# Engineering a nanobody against a TetR-like C-terminal domain-containing protein

The target is a TetR-like C-terminal domain-containing protein from Phyllobacteriaceae.

Target sequence: MTAVAEQAMSRLTEAVSAELKTTGDADPIAGLRAIGQGYLNWALANPTHFQVISSRTLIDFHGSEKLVAENEAIRLIMEKLIDDARRRGLLRHGIEIEDLIFSSRAFIYGVARMWIDGHFLEWRIERPAAQAMSAALDMFILSIGAEVAQ

Starting nanobody, numbered sequentially along the chain: QVQLQESGGGLVQAGGSLRLSCAASEHSEAIRVSGWFRQAPGKEREFVAAIDSYSGSTYYADSVKGRFTISRDNAKRTQYLQMSSLKPEDTAVYYCAAALLPVTDFEASDFNYWGQGTQVTVSS

Structure prediction before any mutation:
Amino acid sequence: MTAVAEQAMSRLTEAVSAELKTTGDADPIAGLRAIGQGYLNWALANPTHFQVISSRTLIDFHGSEKLVAENEAIRLIMEKLIDDARRRGLLRHGIEIEDLIFSSRAFIYGVARMWIDGHFLEWRIERPAAQAMSAALDMFILSIGAEVAQ
Amino acid sequence: QVQLQESGGGLVQAGGSLRLSCAASEHSEAIRVSGWFRQAPGKEREFVAAIDSYSGSTYYADSVKGRFTISRDNAKRTQYLQMSSLKPEDTAVYYCAAALLPVTDFEASDFNYWGQGTQVTVSS
Repeated sequence: MTAVAEQAMSRLTEAVSAELKTTGDADPIAGLRAIGQGYLNWALANPTHFQVISSRTLIDFHGSEKLVAENEAIRLIMEKLIDDARRRGLLRHGIEIEDLIFSSRAFIYGVARMWIDGHFLEWRIERPAAQAMSAALDMFILSIGAEVAQ
Repeated sequence: QVQLQESGGGLVQAGGSLRLSCAASEHSEAIRVSGWFRQAPGKEREFVAAIDSYSGSTYYADSVKGRFTISRDNAKRTQYLQMSSLKPEDTAVYYCAAALLPVTDFEASDFNYWGQGTQVTVSS
């Protein structure tokens, strides 16, 4: 189980890396979106890997140096992007870095979980899953950004 | 956030050797790829060497292959660049770098953290 979880996490970091490369370095908000999109791409393509990583009864996550390191790498990238966005005035006021990291993790996990568990139709989501997931991510990213001056 | 500090630069005669060190601070366990770049006056920063912490695979620019060796000591949170058979063309400021995610092309933009640089000067 641990070896499968390590493979799953490696594919997640590859998916996130691929999305980050397509957005370039100039916009930290686009970078945050890219991390979320990479996660969703990975979950959509690898539902079994999602299930293995998410189950703490199947794996000892904290006993794997690789799993801990890769998770910390993603957290550090998020921290850098959020700090950069805040310094540039791109975030809505009153957002603490730790709260945004937690909220982002919870949101994207919830979107993926709902799809994996077959909950989309129950909430009248009839569009292709990839489109619905992307749209949900767009709404989240919009909600954390600074208001656009009129 | 990761902080990197180079040491070991200096003046050396052509044909000589130097060992550069790069110490990493907190969060060094999250580093996926450790690397070295260099920048000579009037030139762009160029890739020198890298090591992937997961596979242990090493990568070198063609200009240094066979002369330079990159390695890591995880217990000391330090990576090393052993430079041998040095040439005047190796004269540059050497920067250590760290990437948090897998890197395939070794572009400078792939690396999240950078040291301040250490001067290496190779005299004839």

All structures, and every verdict on whether an edit helps, harms or preserves binding, are computed rather than measured.

## CDR3 and CDR2

The first mutant carries Y113K in the nanobody's CDR3 and is predicted to weaken binding relative to the parent, the best design so far. Y113 lies against the target's K80, whereas the lysine makes no lasting contact, and the nanobody's H27 loses its hydrogen bond to target E72. An aromatic ring can rest on the hydrocarbon stem of K80, which would probably repel another lysine. Y113 stays.

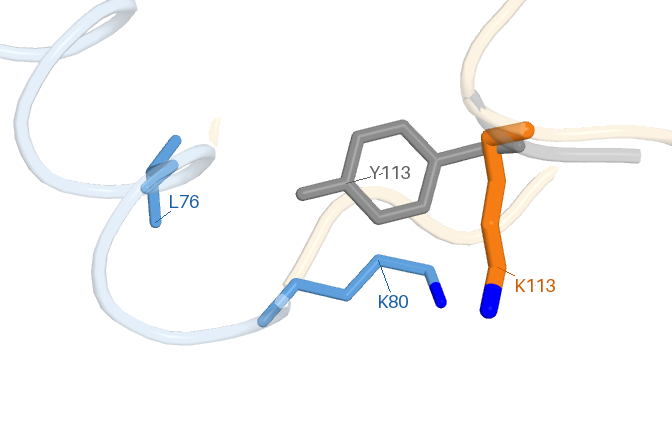
Y113K beside target L76 and K80, with the old side chain in gray, the new one in orange and target residues in blue. The close-ups each come from a single predicted structure, whose polar contacts are dashed; the description keeps to bonds found in a majority of the models.

T104E, also in CDR3, is predicted to leave binding about the same. The threonine only grazes the target's K21, and the glutamate forms no steady contact despite its complementary charge. A nearby opposite charge does not guarantee a salt bridge, and the edit is dropped.

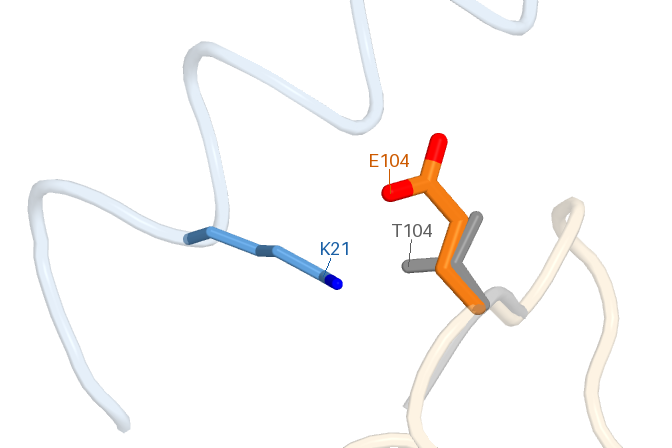
T104E shown with the target's K21.

Combining Y54R in CDR2 with L100Y and Y113H in CDR3 is predicted to diminish binding. Y54 packs against target K66 and E70 and hydrogen-bonds to the K66 backbone, but arginine merely brushes those residues. Y100 covers target A73, L76 and I77 as the leucine does, while H113 scarcely reaches target K80. The bond from H27 to target E72 also disappears. Looser packing is a plausible cause, though the blame cannot be divided among the edits, and none is kept.

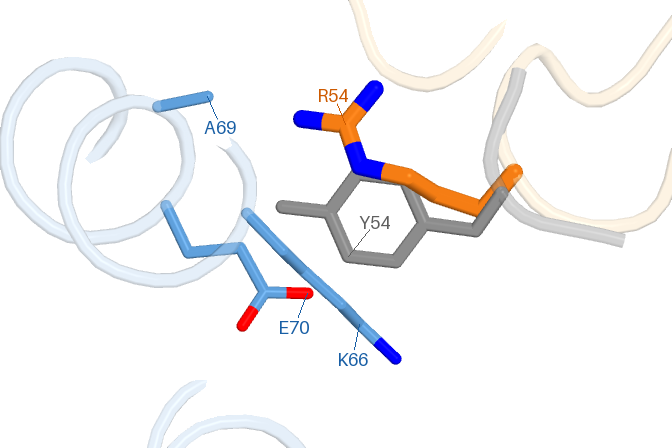
Y54R beside target K66, A69 and E70.

The next mutant joins Y54F to the CDR3 edits D105S and D110N, and is predicted to weaken binding greatly. In the parent, Y54 hydrogen-bonds to the backbone of target K66, D110 forms a salt bridge with target K21, and D105 lightly touches that same lysine. The edits remove a hydroxyl and both negative charges, but the mutant cannot be placed reliably on the target, so contacts do not reveal which loss matters. The parent stands.

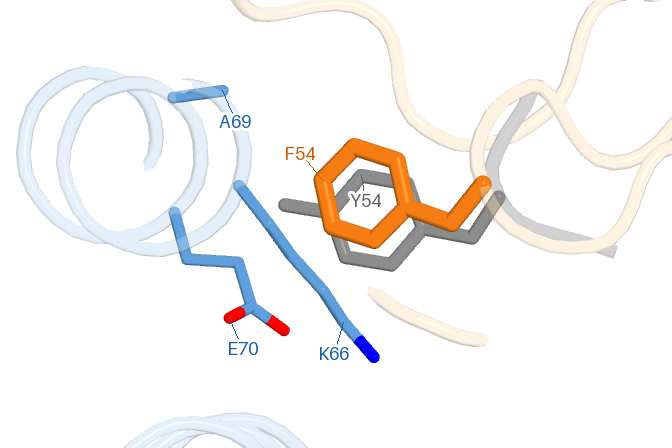
Y54F with the target's K66, A69 and E70.

## CDR3 between the target's helices

With L101F, predicted binding is essentially unchanged. The leucine sits against target T13, S17 and I77, and the larger phenylalanine also reaches target L20 and I74. Elsewhere, the nanobody gains a backbone hydrogen bond between N112 and target K80 but loses the salt bridge between R32 and target E70. These changes may offset one another, and the parent keeps its leucine.

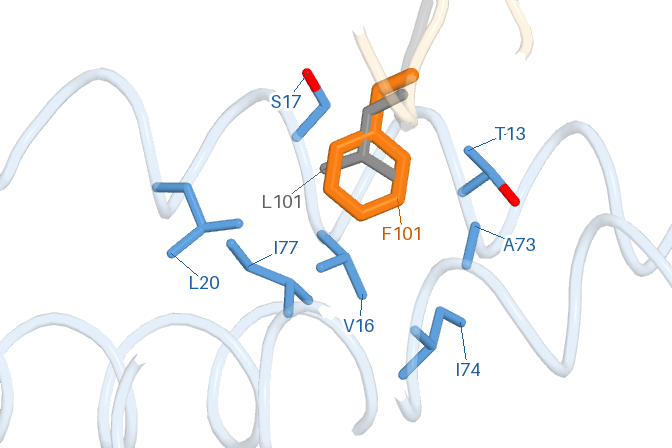
L101F among target T13, S17, L20, I74 and I77.

L101Q is predicted to diminish binding sharply, and no dependable model of the complex emerges. Glutamine is close to leucine in size, but its amide is costly to bury without hydrogen-bond partners. Since leucine and phenylalanine both serve, the site beside target I77 appears to need a hydrophobic side chain. The edit is discarded.

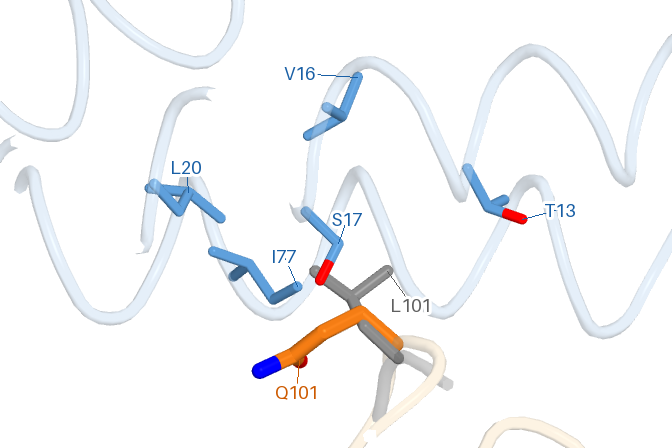
L101Q among target T13, V16, S17, L20 and I77.

## CDR1 and CDR3 along the helix bearing E72 and K80

E29Y in CDR1 is predicted to boost binding. The glutamate makes only glancing contact with target A69, whereas the tyrosine lies across target V68, A69 and E72. The gain probably comes from covering more of the helix with a broad ring, and removing a negative charge near target E72 may help as well. This mutant becomes the parent.

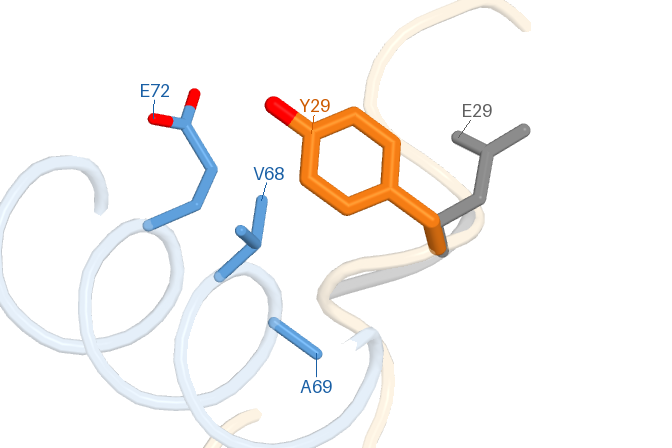
E29Y against target V68, A69 and E72.

Together, H27R in CDR1 and L101F and N112H in CDR3 are predicted to strengthen binding. Where H27 offers a hydrogen bond to target E72, arginine forms salt bridges with target E72 and E79. It retains the packing against target L76, although it approaches the like charge of target R75. F101 adds target T13 and L20 to the leucine's contacts in this parent, S17 and I77. N112 hardly meets target K80, but H112 makes a backbone hydrogen bond with it and rests against target I77.

The salt bridge from R32 to target E70 is lost, apparently at a bearable cost. This mutant alone cannot apportion the credit, and all three edits pass into the new parent.

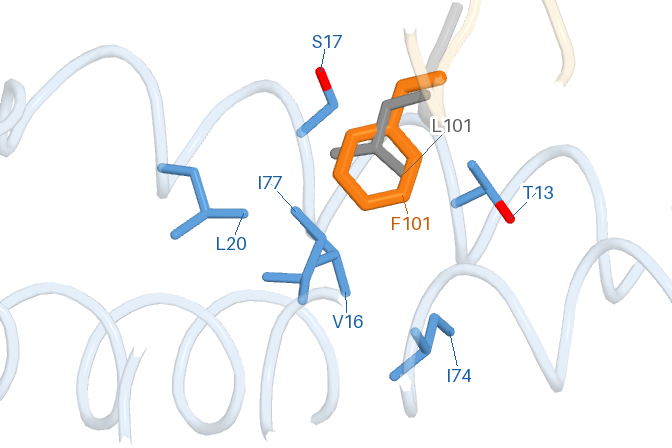
L101F with target T13, S17, L20, I74 and I77.

Y113H, now on its own, is predicted to weaken binding severely. The smaller, more polar ring fails to hold the tyrosine's contact with target K80, and the framework residue Q1 loses its hydrogen bond to target E79. Y113 is retained, and may serve partly to steady the nanobody's N terminus.

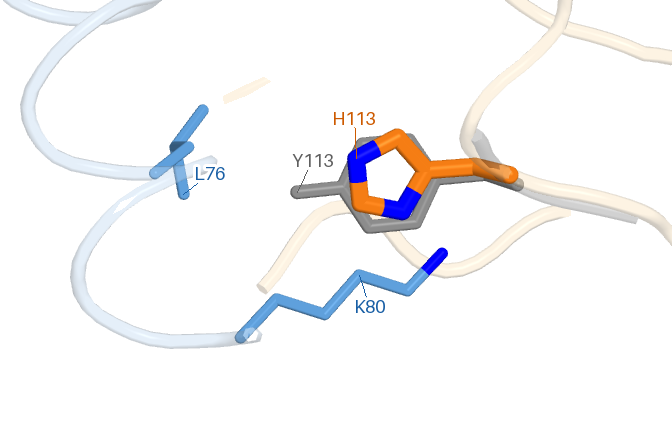
Y113H near the target's L76 and K80.

Y113W is also predicted to diminish binding greatly. Tryptophan keeps the contact with target K80 and adds target L76, which the nanobody's V2 now touches too. However, Q1 loses its hydrogen bonds to target E79 and the L76 backbone, and F101 parts from target I77. The bulkier ring seems to win local contacts by unsettling the surrounding interface, so the parent keeps tyrosine.

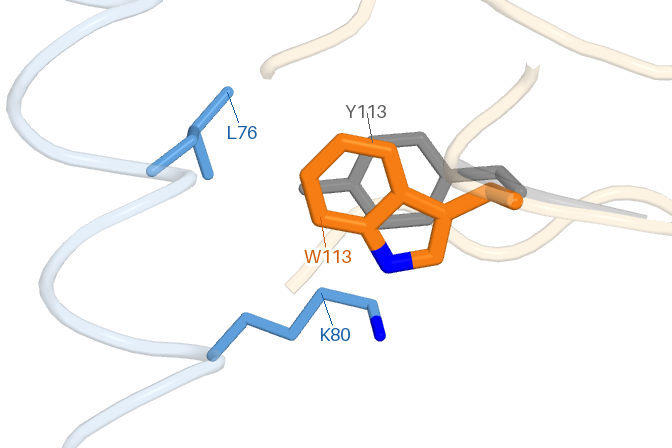
Y113W near the target's L76 and K80.

## The loops facing target residues K66 to E79

The CDR2 edit Y54N is predicted to make little difference to binding. In this parent Y54 packs against target K66 and E70 without its earlier hydrogen bond, and asparagine only skims them. That this packing can be given up suggests that tyrosine contributes little net benefit here. The edit is not adopted.

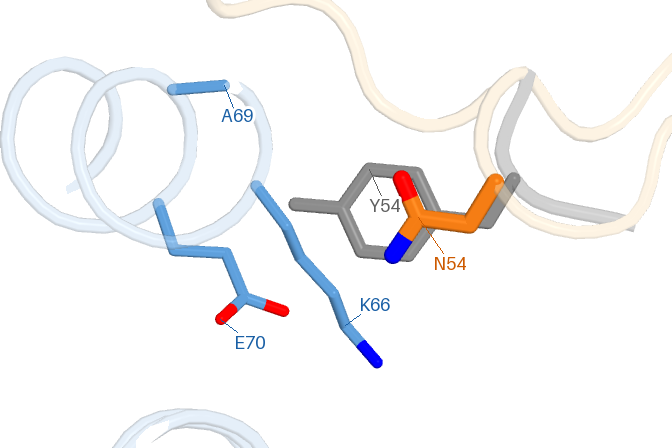
Y54N alongside target K66, A69 and E70.

Restoring the CDR1 histidine with R27H is predicted to weaken binding. Contact with target L76 survives, but the salt bridges to target E72 and E79 give way to a hydrogen bond to E72. This reversal isolates one member of the earlier triple edit and shows that R27 matters to the prediction, presumably because its length and positive charge let it engage both glutamates. Arginine remains.

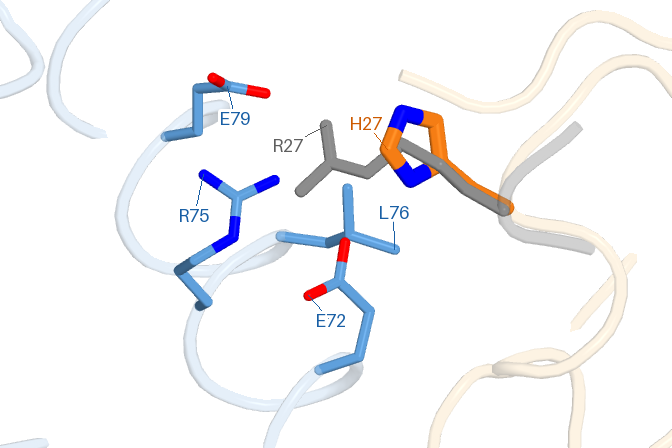
R27H with target E72, R75, L76 and E79.

Made alone, Y54F is predicted to strengthen binding. Phenylalanine preserves the contacts with target K66 and E70 and adds target A69. Without the hydroxyl, the ring may settle closer to the alanine and avoid burying an unpaired polar group. The same edit appeared in a much poorer mutant of the starting design, a reminder that a combination says little about each member. F54 enters the parent.

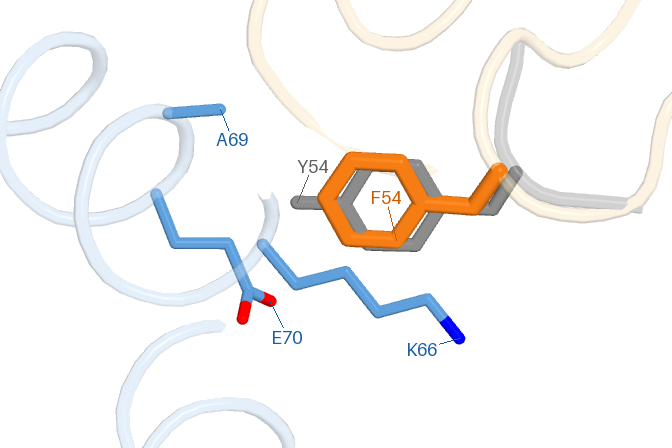
Y54F alongside target K66, A69 and E70.

A mutant spanning all three CDRs, with Y29M, F54D and L100I, is predicted to diminish binding steeply. M29 touches only target V68, giving up the tyrosine's packing against target A69 and E72 and its hydrogen bond to E72. D54 trades the ring's packing for a salt bridge with target K66. I100 holds target A73 and I77 but loses L76, and Y113 comes away from target K80. The new ion pair apparently cannot repay so much lost packing, though no single edit can be blamed. All are dropped.

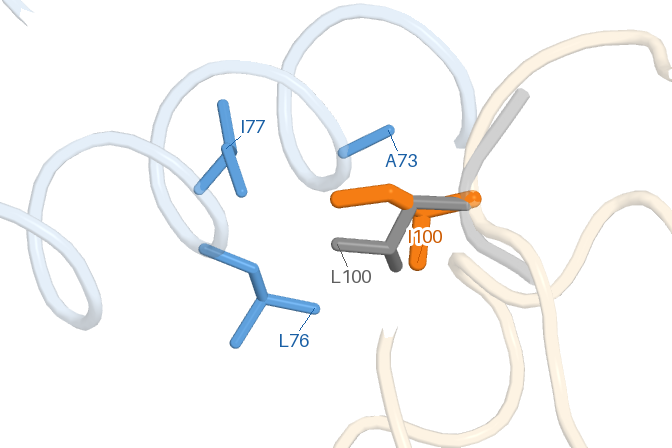
L100I against target A73, L76 and I77.

A30Y in CDR1 is predicted to weaken binding drastically. The alanine sits against target E72, and with tyrosine there the nanobody finds no convincing placement. With no new contacts to inspect, the likeliest reading is that a space suited to a methyl group cannot take a ring. A30 is kept.

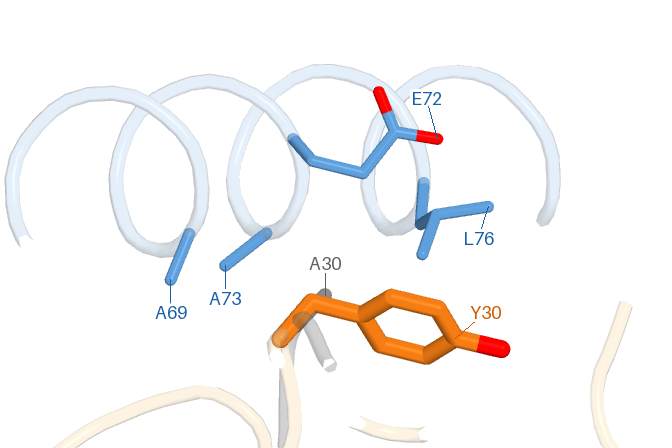
A30Y beside target A69, E72, A73 and L76.

F54I is predicted to diminish binding. Isoleucine touches target K66 but loses the ring's contacts with target A69 and E70, and the return of the salt bridge from R32 to target E70 does not compensate. Hydrophobicity alone seems insufficient to match phenylalanine, which stays.

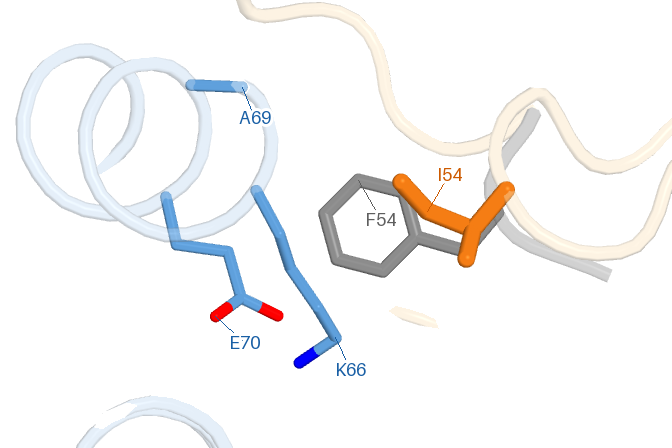
F54I with target K66, A69 and E70.

F54V is likewise predicted to weaken binding. Valine also reaches only target K66, supporting the inference that short, branched side chains cannot span this patch as a flat ring does. The parent is unchanged.

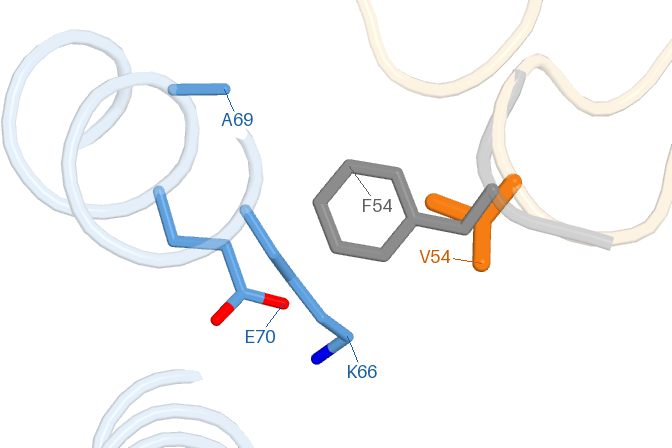
F54V with target K66, A69 and E70.

## The whole interface

The best design carries H27R, E29Y, Y54F, L101F and N112H. It is predicted to bind far more strongly than the starting nanobody, and its interface is modelled with confidence.

Its sequence is: QVQLQESGGGLVQAGGSLRLSCAASERSYAIRVSGWFRQAPGKEREFVAAIDSFSGSTYYADSVKGRFTISRDNAKRTQYLQMSSLKPEDTAVYYCAAALFPVTDFEASDFHYWGQGTQVTVSS

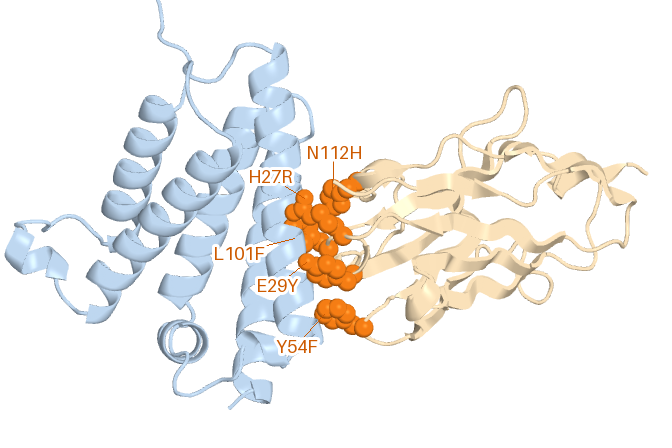
The final complex, with the target in pale blue, the nanobody in pale orange and side chains that differ from the start as orange spheres.

The predictions favor a binder that covers the target's helix from K66 to K80 with well-fitted nonpolar and aromatic side chains. On the nanobody, that means Y29 over target V68, A69 and E72, F54 over target K66, A69 and E70, and L100 over target A73, L76 and I77. Position 101 suits leucine or phenylalanine, reaching across to the helix bearing target T13 and S17. Positive charge is favored at position 27, where arginine pairs with target E72 and E79. Around target K80, Y113 does better than any replacement tried, with Q1 and H112 supplying hydrogen bonds nearby.

The predictions argue against bulk at nanobody position 30, a polar side chain at 101, short branched residues at 54, and lysine, histidine or tryptophan at 113. They also discourage gaining a salt bridge or a local contact at the expense of the packing and hydrogen bonds already in place.